# Reading an antibody interface on an ABM domain protein

The target was an ABM domain-containing protein, and the sequence used may represent just one of its domains. The site lay on a mostly helical surface where acidic side chains sat beside hydrophobic ones.

Target sequence: MAVTVTLAFSIKPERAEEFKSLLRDLLPDTRAYEGCITVDVYQDQDNPSYIYLVEGWQSKAHQQRYQAWRDESGIAETVAPFLAGEPRFNYFDKLEI

The binder was an antibody Fv, made of the variable domains of a heavy chain (HC) and a light chain (LC).

Starting design: VH: QVQLQQSGAELVKPGASVKLSCKASGYTFTNYTMNWVRQRPEQGLEWIGWIRPSKGETQYNEKFKGKATLTTDTSSSTAYMQLSRLTSEDSAVYFCARGIFTTALDYWGQGTLVTVSA VL: DIVMTQSPATLSVTPGDRVSLSCRASQSISFKVHWYQQKSHESPRLLIKYISTLESGIPSRFSGSGSGSDFTLSINSVEPEDVGVYYCQNTFDEPPTFGAGTKLELK

Co-folded model of the target and the binder:
Amino acid sequence: MAVTVTLAFSIKPERAEEFKSLLRDLLPDTRAYEGCITVDVYQDQDNPSYIYLVEGWQSKAHQQRYQAWRDESGIAETVAPFLAGEPRFNYFDKLEI
Amino acid sequence: QVQLQQSGAELVKPGASVKLSCKASGYTFTNYTMNWVRQRPEQGLEWIGWIRPSKGETQYNEKFKGKATLTTDTSSSTAYMQLSRLTSEDSAVYFCARGIFTTALDYWGQGTLVTVSA
Amino acid sequence: DIVMTQSPATLSVTPGDRVSLSCRASQSISFKVHWYQQKSHESPRLLIKYISTLESGIPSRFSGSGSGSDFTLSINSVEPEDVGVYYCQNTFDEPPTFGAGTKLELK
């Protein structure tokens, strides 16, 4: 069952451009990972240090395996210097409304 | 337990071609780029290029375009680099290396010595 | 291509010394610098990525710092097993480039 995943990042304002540059290094590997359908990146117009990812995955299990893989690679330590707060992570079903 | 096992040393004549191999184990081959790096005596490390096995996408250092060709066989988890029209300048140790964040190289093969004798 | 200039070329040390290895880029590379160690007759090993993030299994005596175009690898108490050549790598622009290395040797 396909799933939508959202990640919300609050980034230190002085590091927002560098964080987008970090995502350019990271996301090719994400898009190539088994089960990844799409990764779209958004920046809040009113708060440019708020970066939001919307990801499509073939299933929750695929995304969970990907997340475990990132955790093992030290992603938390790599991202931490950019963060102004804890990232927010959610799974969603797409509604056909 | 990530291992990259490279093929054995090559002794070849100028003008020849060689095809080097790098067999990956201990991880999902298609989740990472495979990079190739040259190390010549008394010279540092030179990045040659990478291949992303999932779709066969490649990037090459312009210096090595026409010299190096990167391919993979995903069924055997093996990356290949063919070097063409060898000269003495191509004598070096060639490493394969797994890329994270595309080109940060976290695991390396043991290297393959290529010697081009005039 | 971005040139990475490492200094000194050779650094002779006594176990227990605090040492610093310099890496300077020919232009700003932001935070996209990584450090590798190559011991004699071995392959390079990734030590640090993105200036200061230590790879798993790397001793905490290693640290990295810097910004923009000027970066430093530090070893706060050198051990005999730290002998080898240290390379910095730029990944800001194509092609990724390495410095010429700093050879760390005893005495």

Binder residues carry an HC or LC label, and unlabelled residues belong to the target. Numbering runs sequentially along each chain and follows no antibody scheme. All structures and binding outcomes were computed, not measured. Each step applied one or two mutations to the baseline, the best design up to that point.

## The helical face and the loops across it

Step 1 changed HC Phe101 to Arg and LC Lys32 to Ser, giving a much poorer predicted binder. HC Phe101, in CDR-H3, had rested against Leu26, Ile75 and Thr78, with its backbone hydrogen-bonded to Asp29. LC Lys32, in CDR-L1, had formed a salt bridge with Asp25 and hydrogen bonds with Ser21. The variant could not be placed reliably on the target. Putting a charge in a hydrophobic patch and removing a salt bridge were both plausible causes.

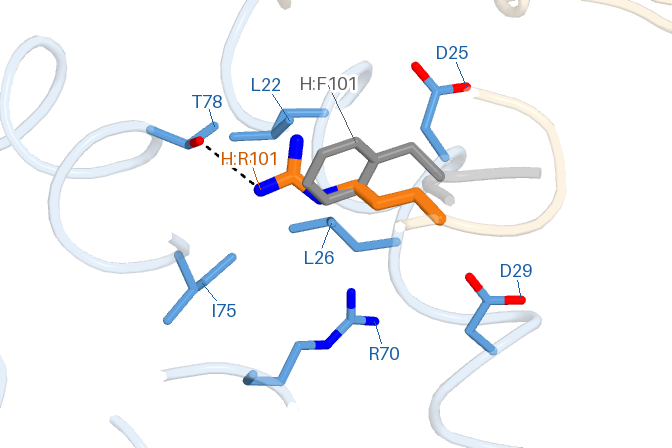
HC Phe101 to Arg is shown near Leu26, Asp29, Ile75 and Thr78, with the old side chain gray, the new one orange and target residues blue. Here and below, any dashes link polar atoms that lie close in one sampled model; the description keeps to bonds found in a majority of the models.

Step 2 combined HC Ile100 to Lys with LC Phe31 to Val, and the result was expected to be a far weaker binder. HC Ile100 had only grazed Asp29, whereas the ring of LC Phe31 had lain against Glu18, Leu22 and Phe82. No dependable binding arrangement emerged. Valine may have been too short to cover that patch, although the new lysine in CDR-H3 could also have contributed.

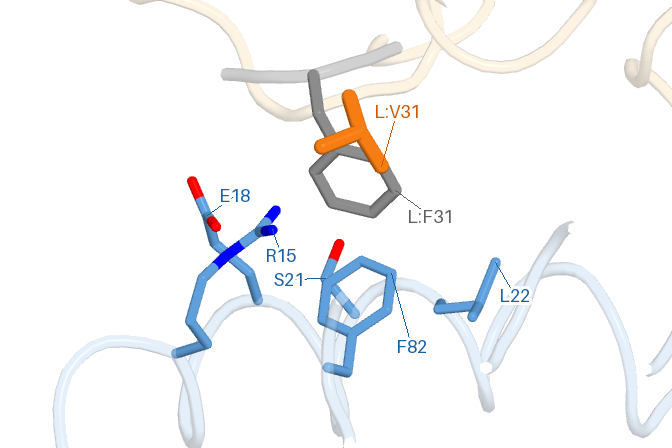
LC Phe31 to Val is shown near Glu18, Leu22 and Phe82, with the variant laid onto the earlier design's pose.

In step 3, HC Phe101 to Tyr and LC Ser52 to Glu produced a better predicted binder, which became the baseline. The tyrosine kept the contacts with Leu26, Thr78 and Asp29, packed against Asp25 in place of Ile75, and added a hydrogen bond to Thr78. A ring bearing a hydroxyl can suit a hydrophobic patch with a polar rim. LC Ser52, in CDR-L2, had made no lasting contact, and the glutamate only brushed Pro81. The tyrosine offered the more visible explanation, but this step did not separate the two mutations.

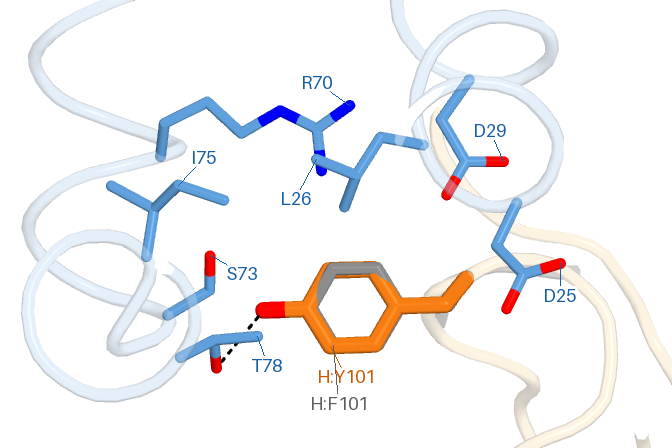
HC Phe101 to Tyr is shown with Asp25, Leu26, Asp29, Ile75 and Thr78.

Step 4, HC Ile100 to Leu, left predicted binding about the same, so the isoleucine stayed. A glancing contact with Asp29 gave way to one with Ser73. Neither of these similarly sized hydrophobic residues engaged the target much.

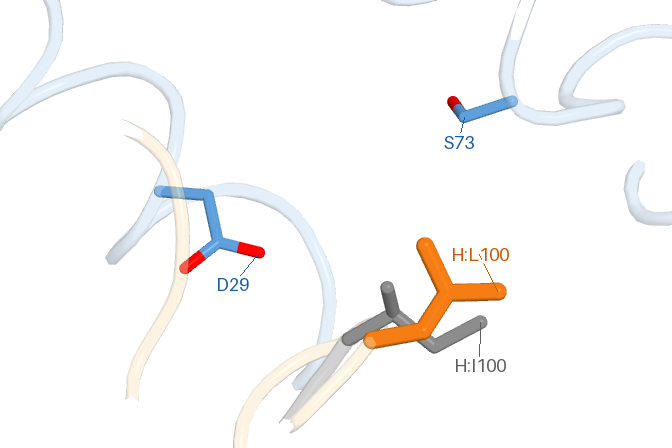
HC Ile100 to Leu is shown beside Asp29 and Ser73.

## Around Asp29 and Ala32

Step 5 introduced HC Thr33 to Val and HC Ala104 to Ile. This design was expected to be a stronger binder, and both mutations were carried forward. Neither position, in CDR-H1 and CDR-H3 respectively, had a steady contact with the target before or after. Elsewhere, HC Asn31 gained a hydrogen bond to Tyr33 and HC Lys55 settled against Ala32, while HC Arg52 lost its packing with Pro28. The more hydrophobic side chains may have adjusted how the loops sat, but their own contacts did not explain the gain.

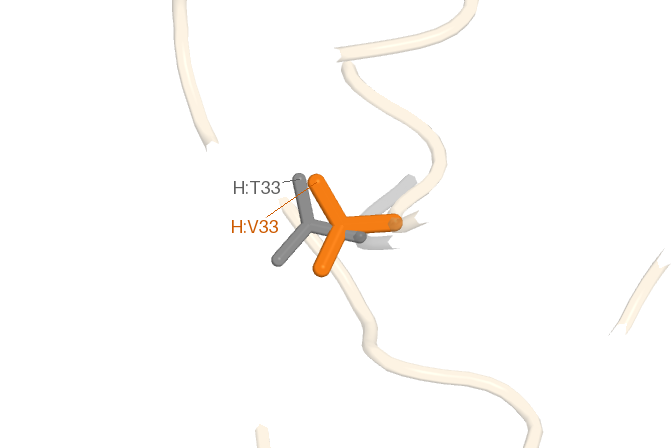
HC Thr33 to Val is shown with no target residue close enough to be drawn.

Step 6 paired HC Arg52 to Asn with LC Ser30 to Lys and yielded a much poorer predicted binder. HC Arg52, in CDR-H2, had formed a salt bridge with Asp29 and leaned on Ala32. LC Ser30, hydrogen-bonded to Glu18 in the starting design, by now hardly reached it. The modelled complex was too uncertain to supply new contacts. A short, neutral asparagine could not replace the salt bridge, which suggested one cause without excluding the lysine.

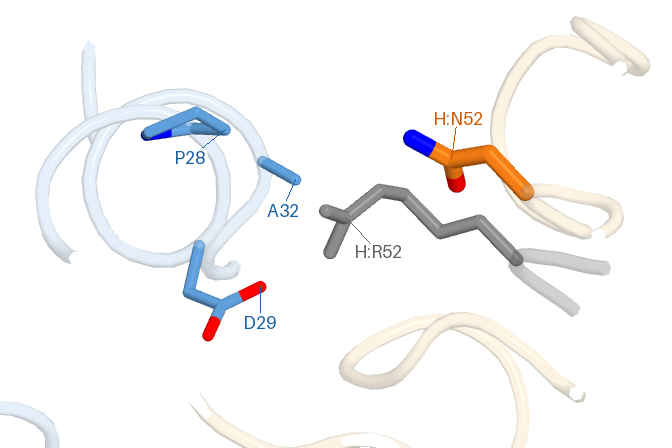
HC Arg52 to Asn is shown near Pro28, Asp29 and Ala32.

With HC Arg52 to Ala and HC Thr102 to Asp, the design in step 7 was expected to be a far weaker binder. The alanine lost the arginine's hold on Asp29 and Ala32. HC Thr102 had only skimmed Asp25 and Asp29, and its replacement put a negative charge close to Asp29. Packing of HC Lys55 on Ala32 and of HC Tyr101 on Ile75 also disappeared. Together, the mutations probably turned attraction to Asp29 into repulsion.

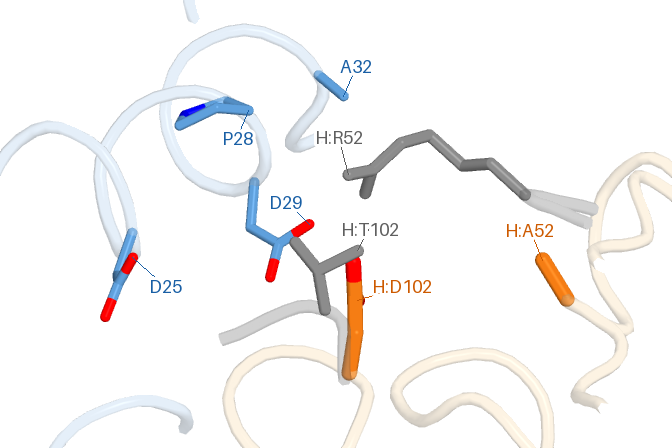
HC Arg52 to Ala and HC Thr102 to Asp are shown with Asp25, Pro28, Asp29 and Ala32.

## Along the helix from Glu18 to Pro28

Step 8 changed LC Phe31 to Leu, with little effect on predicted binding, and the baseline was retained. Leucine covered Glu18, Leu22 and Phe82 as the ring had. LC Lys32 gained packing against Asp25 and LC Glu52 gained a salt bridge with Arg15, without a net benefit. This patch therefore seemed to accept a sizeable hydrophobic side chain whether or not it was aromatic.

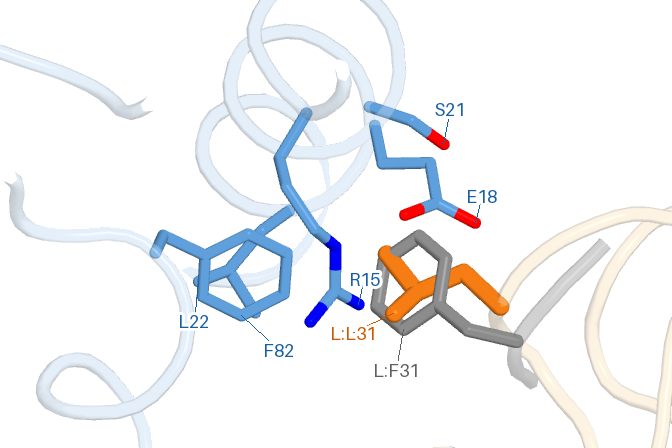
LC Phe31 to Leu is shown with Arg15, Glu18, Leu22 and Phe82.

Step 9, HC Thr102 to Gln, gave a better predicted binder and a new baseline. Where threonine had scarcely met Asp25 and Asp29, glutamine hydrogen-bonded to the backbone of Asp25 and packed against Pro28. Because the mutation came alone, the gain could be assigned to it. The longer side chain probably brought a hydrogen-bond donor within reach of the helix without adding negative charge to an acidic surface.

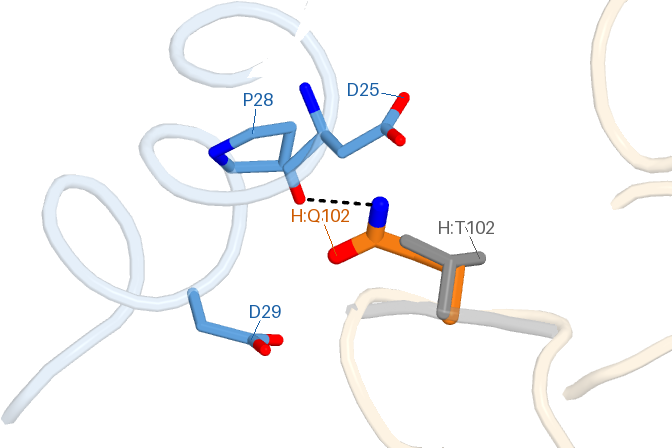
HC Thr102 to Gln is shown beside Asp25, Pro28 and Asp29.

Step 10 returned HC Tyr101 to Phe and gave a comparable predicted binder, so the tyrosine remained. Phenylalanine kept the packing against Asp25, Leu26 and Thr78. It lost the hydrogen bond to Thr78, but picked up contact with Ile75 and a bond from its backbone to Asp29. In this background the hydroxyl was dispensable, which was a reason for caution in crediting it with the gain in step 3.

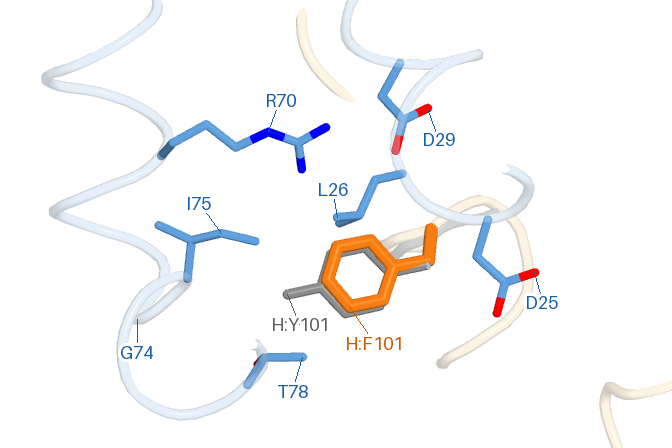
HC Tyr101 to Phe is shown among Asp25, Leu26, Asp29, Ile75 and Thr78.

After LC Lys32 to Asn in step 11, the design was expected to be a much weaker binder. The lysine had bonded to both the side chain and the backbone of Ser21 while pairing with Asp25. Without it, the Fv was modelled in a different position, where the asparagine lightly touched Glu86, Pro87 and Arg88. This single mutation suggested that lysine's reach and charge helped fix the antibody on its site.

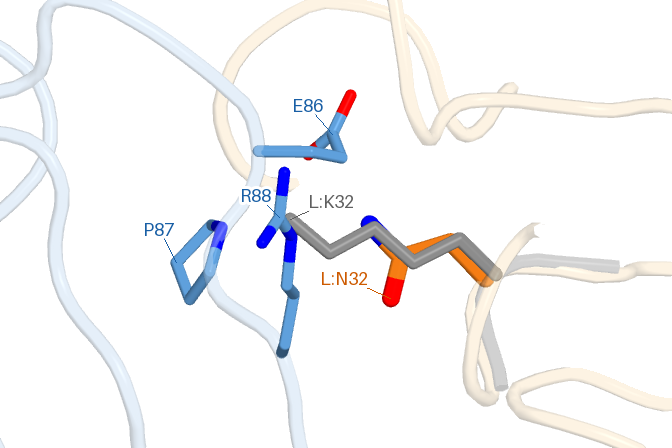
LC Lys32 to Asn is shown near Glu86, Pro87 and Arg88, with the old binder laid onto the new pose.

## The stretch from Trp69 to Thr78

In step 12, LC Thr53 to Ser made no clear difference to predicted binding and was not kept. This CDR-L2 threonine had rested against Glu77, while serine, one methyl group smaller, made no persistent contact. That packing appeared to contribute little.

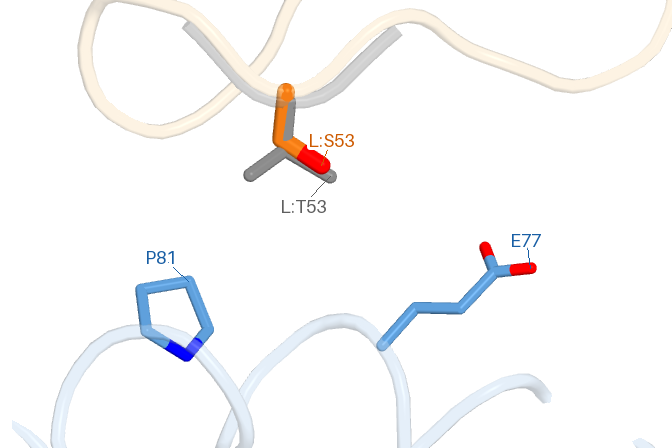
LC Thr53 to Ser is shown near Glu77 and Pro81.

Step 13 brought together HC Tyr101 to Lys and LC Tyr50 to Phe, making a far poorer predicted binder. HC Tyr101 had packed against Asp25, Leu26 and Thr78 and hydrogen-bonded to the last of these. LC Tyr50 had lain against Leu22 and Thr78 and hydrogen-bonded to Asp25. No trustworthy placement was found for the variant. As in step 1, a positive charge had replaced the ring at HC position 101, but the missing hydroxyl of LC Tyr50 might also have mattered.

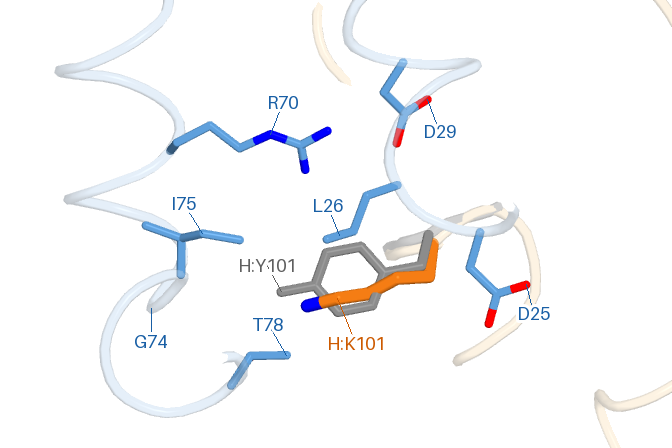
HC Tyr101 to Lys is shown with Asp25, Leu26, Asp29, Ile75 and Thr78.

Step 14 changed HC Asn31 to Trp and LC Lys32 to Asn, and a much weaker binder was expected. The tryptophan preserved packing against Tyr33 and Trp69 but lost the hydrogen bond to Tyr33. LC Asn32 managed a hydrogen bond to Asp25, in place of the salt bridge and all the Ser21 contacts. Since that LC mutation had been very costly alone in step 11, little could be concluded about the tryptophan.

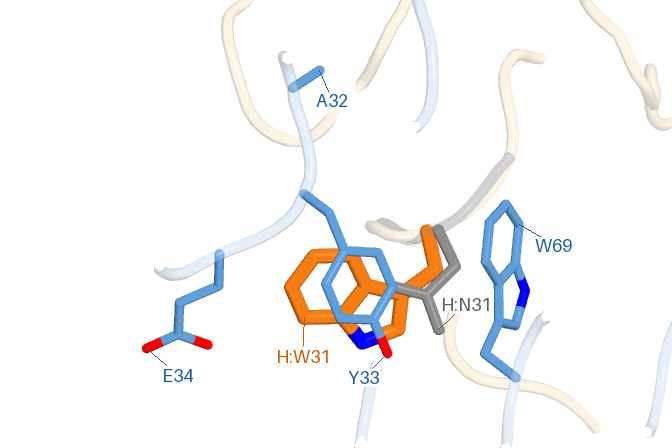
HC Asn31 to Trp is shown beside Ala32, Tyr33, Glu34 and Trp69.

For step 15, LC Thr53 to Val and LC Asp93 to Gly left expected binding essentially unchanged, and neither was adopted. Valine, close to threonine in shape, maintained the packing against Glu77. LC position 93, in CDR-L3, had no stable target contact with either residue, which fitted its apparent tolerance.

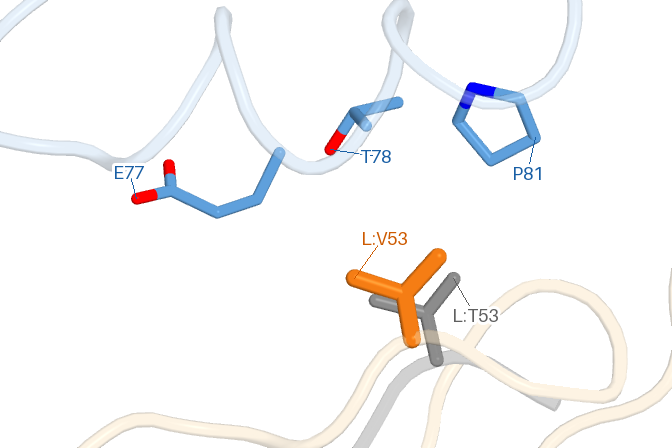
LC Thr53 to Val is shown with Glu77, Thr78 and Pro81.

Step 16 combined HC Tyr32 to Ser with HC Gln102 to Phe, and the variant was a much poorer predicted binder. HC Tyr32, in CDR-H1, had both packed against Trp69 and hydrogen-bonded to it, whereas serine hardly reached it. HC Phe102 still met Pro28, but its side chain had no donor for the backbone of Asp25. HC Lys55 also lost its packing against Ala32. Any of these losses could have contributed.

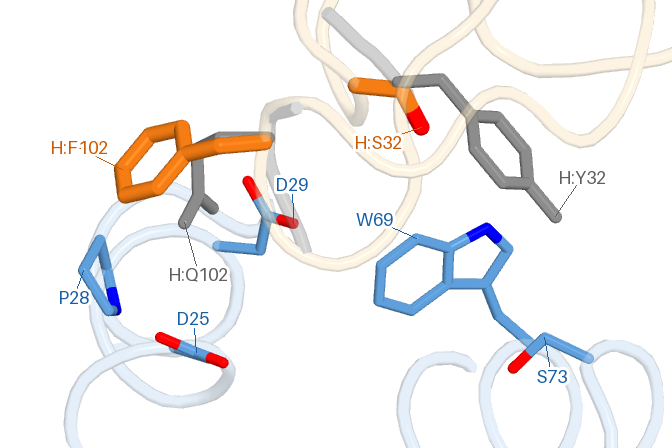
HC Gln102 to Phe and HC Tyr32 to Ser are shown with Asp25, Pro28, Asp29, Trp69 and Ser73.

## The whole interface

The best design was the baseline set in step 9, a far better predicted binder than the starting Fv. It carried HC Thr33 to Val, HC Phe101 to Tyr, HC Thr102 to Gln, HC Ala104 to Ile and LC Ser52 to Glu.

Final design: VH: QVQLQQSGAELVKPGASVKLSCKASGYTFTNYVMNWVRQRPEQGLEWIGWIRPSKGETQYNEKFKGKATLTTDTSSSTAYMQLSRLTSEDSAVYFCARGIYQTILDYWGQGTLVTVSA VL: DIVMTQSPATLSVTPGDRVSLSCRASQSISFKVHWYQQKSHESPRLLIKYIETLESGIPSRFSGSGSGSDFTLSINSVEPEDVGVYYCQNTFDEPPTFGAGTKLELK

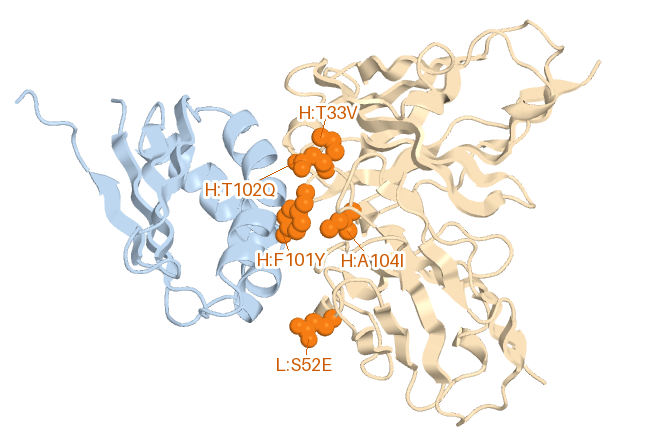
The final complex is shown with the target pale blue, the binder pale orange and the side chains that differ from the start as orange spheres.

The predictions favored a binder that met the target's acidic residues with long, positive side chains: LC Lys32 at Asp25 and HC Arg52 at Asp29. The evidence was firmest for the lysine, which was also mutated alone. Beside these salt bridges, they favored a neutral hydrogen-bond donor, HC Gln102, reaching the backbone of Asp25.

On the hydrophobic patches, they favored Tyr or Phe at HC position 101, over Leu26 and Thr78, and Phe or Leu at LC position 31, over Leu22 and Phe82. HC Asn31, HC Tyr32 and LC Tyr50 each combined packing with a hydrogen bond, although none was tested alone. HC Val33 and HC Ile104 helped as a pair without steady target contact, and LC positions 53 and 93 tolerated the substitutions tried.

The clearest change to avoid was replacing LC Lys32 with a short, neutral residue. On the less certain evidence of paired mutations, the predictions also disfavored removing HC Arg52, putting a positive charge at HC position 101, placing an acid beside Asp29, and shrinking HC Tyr32 or LC Phe31 to a small side chain.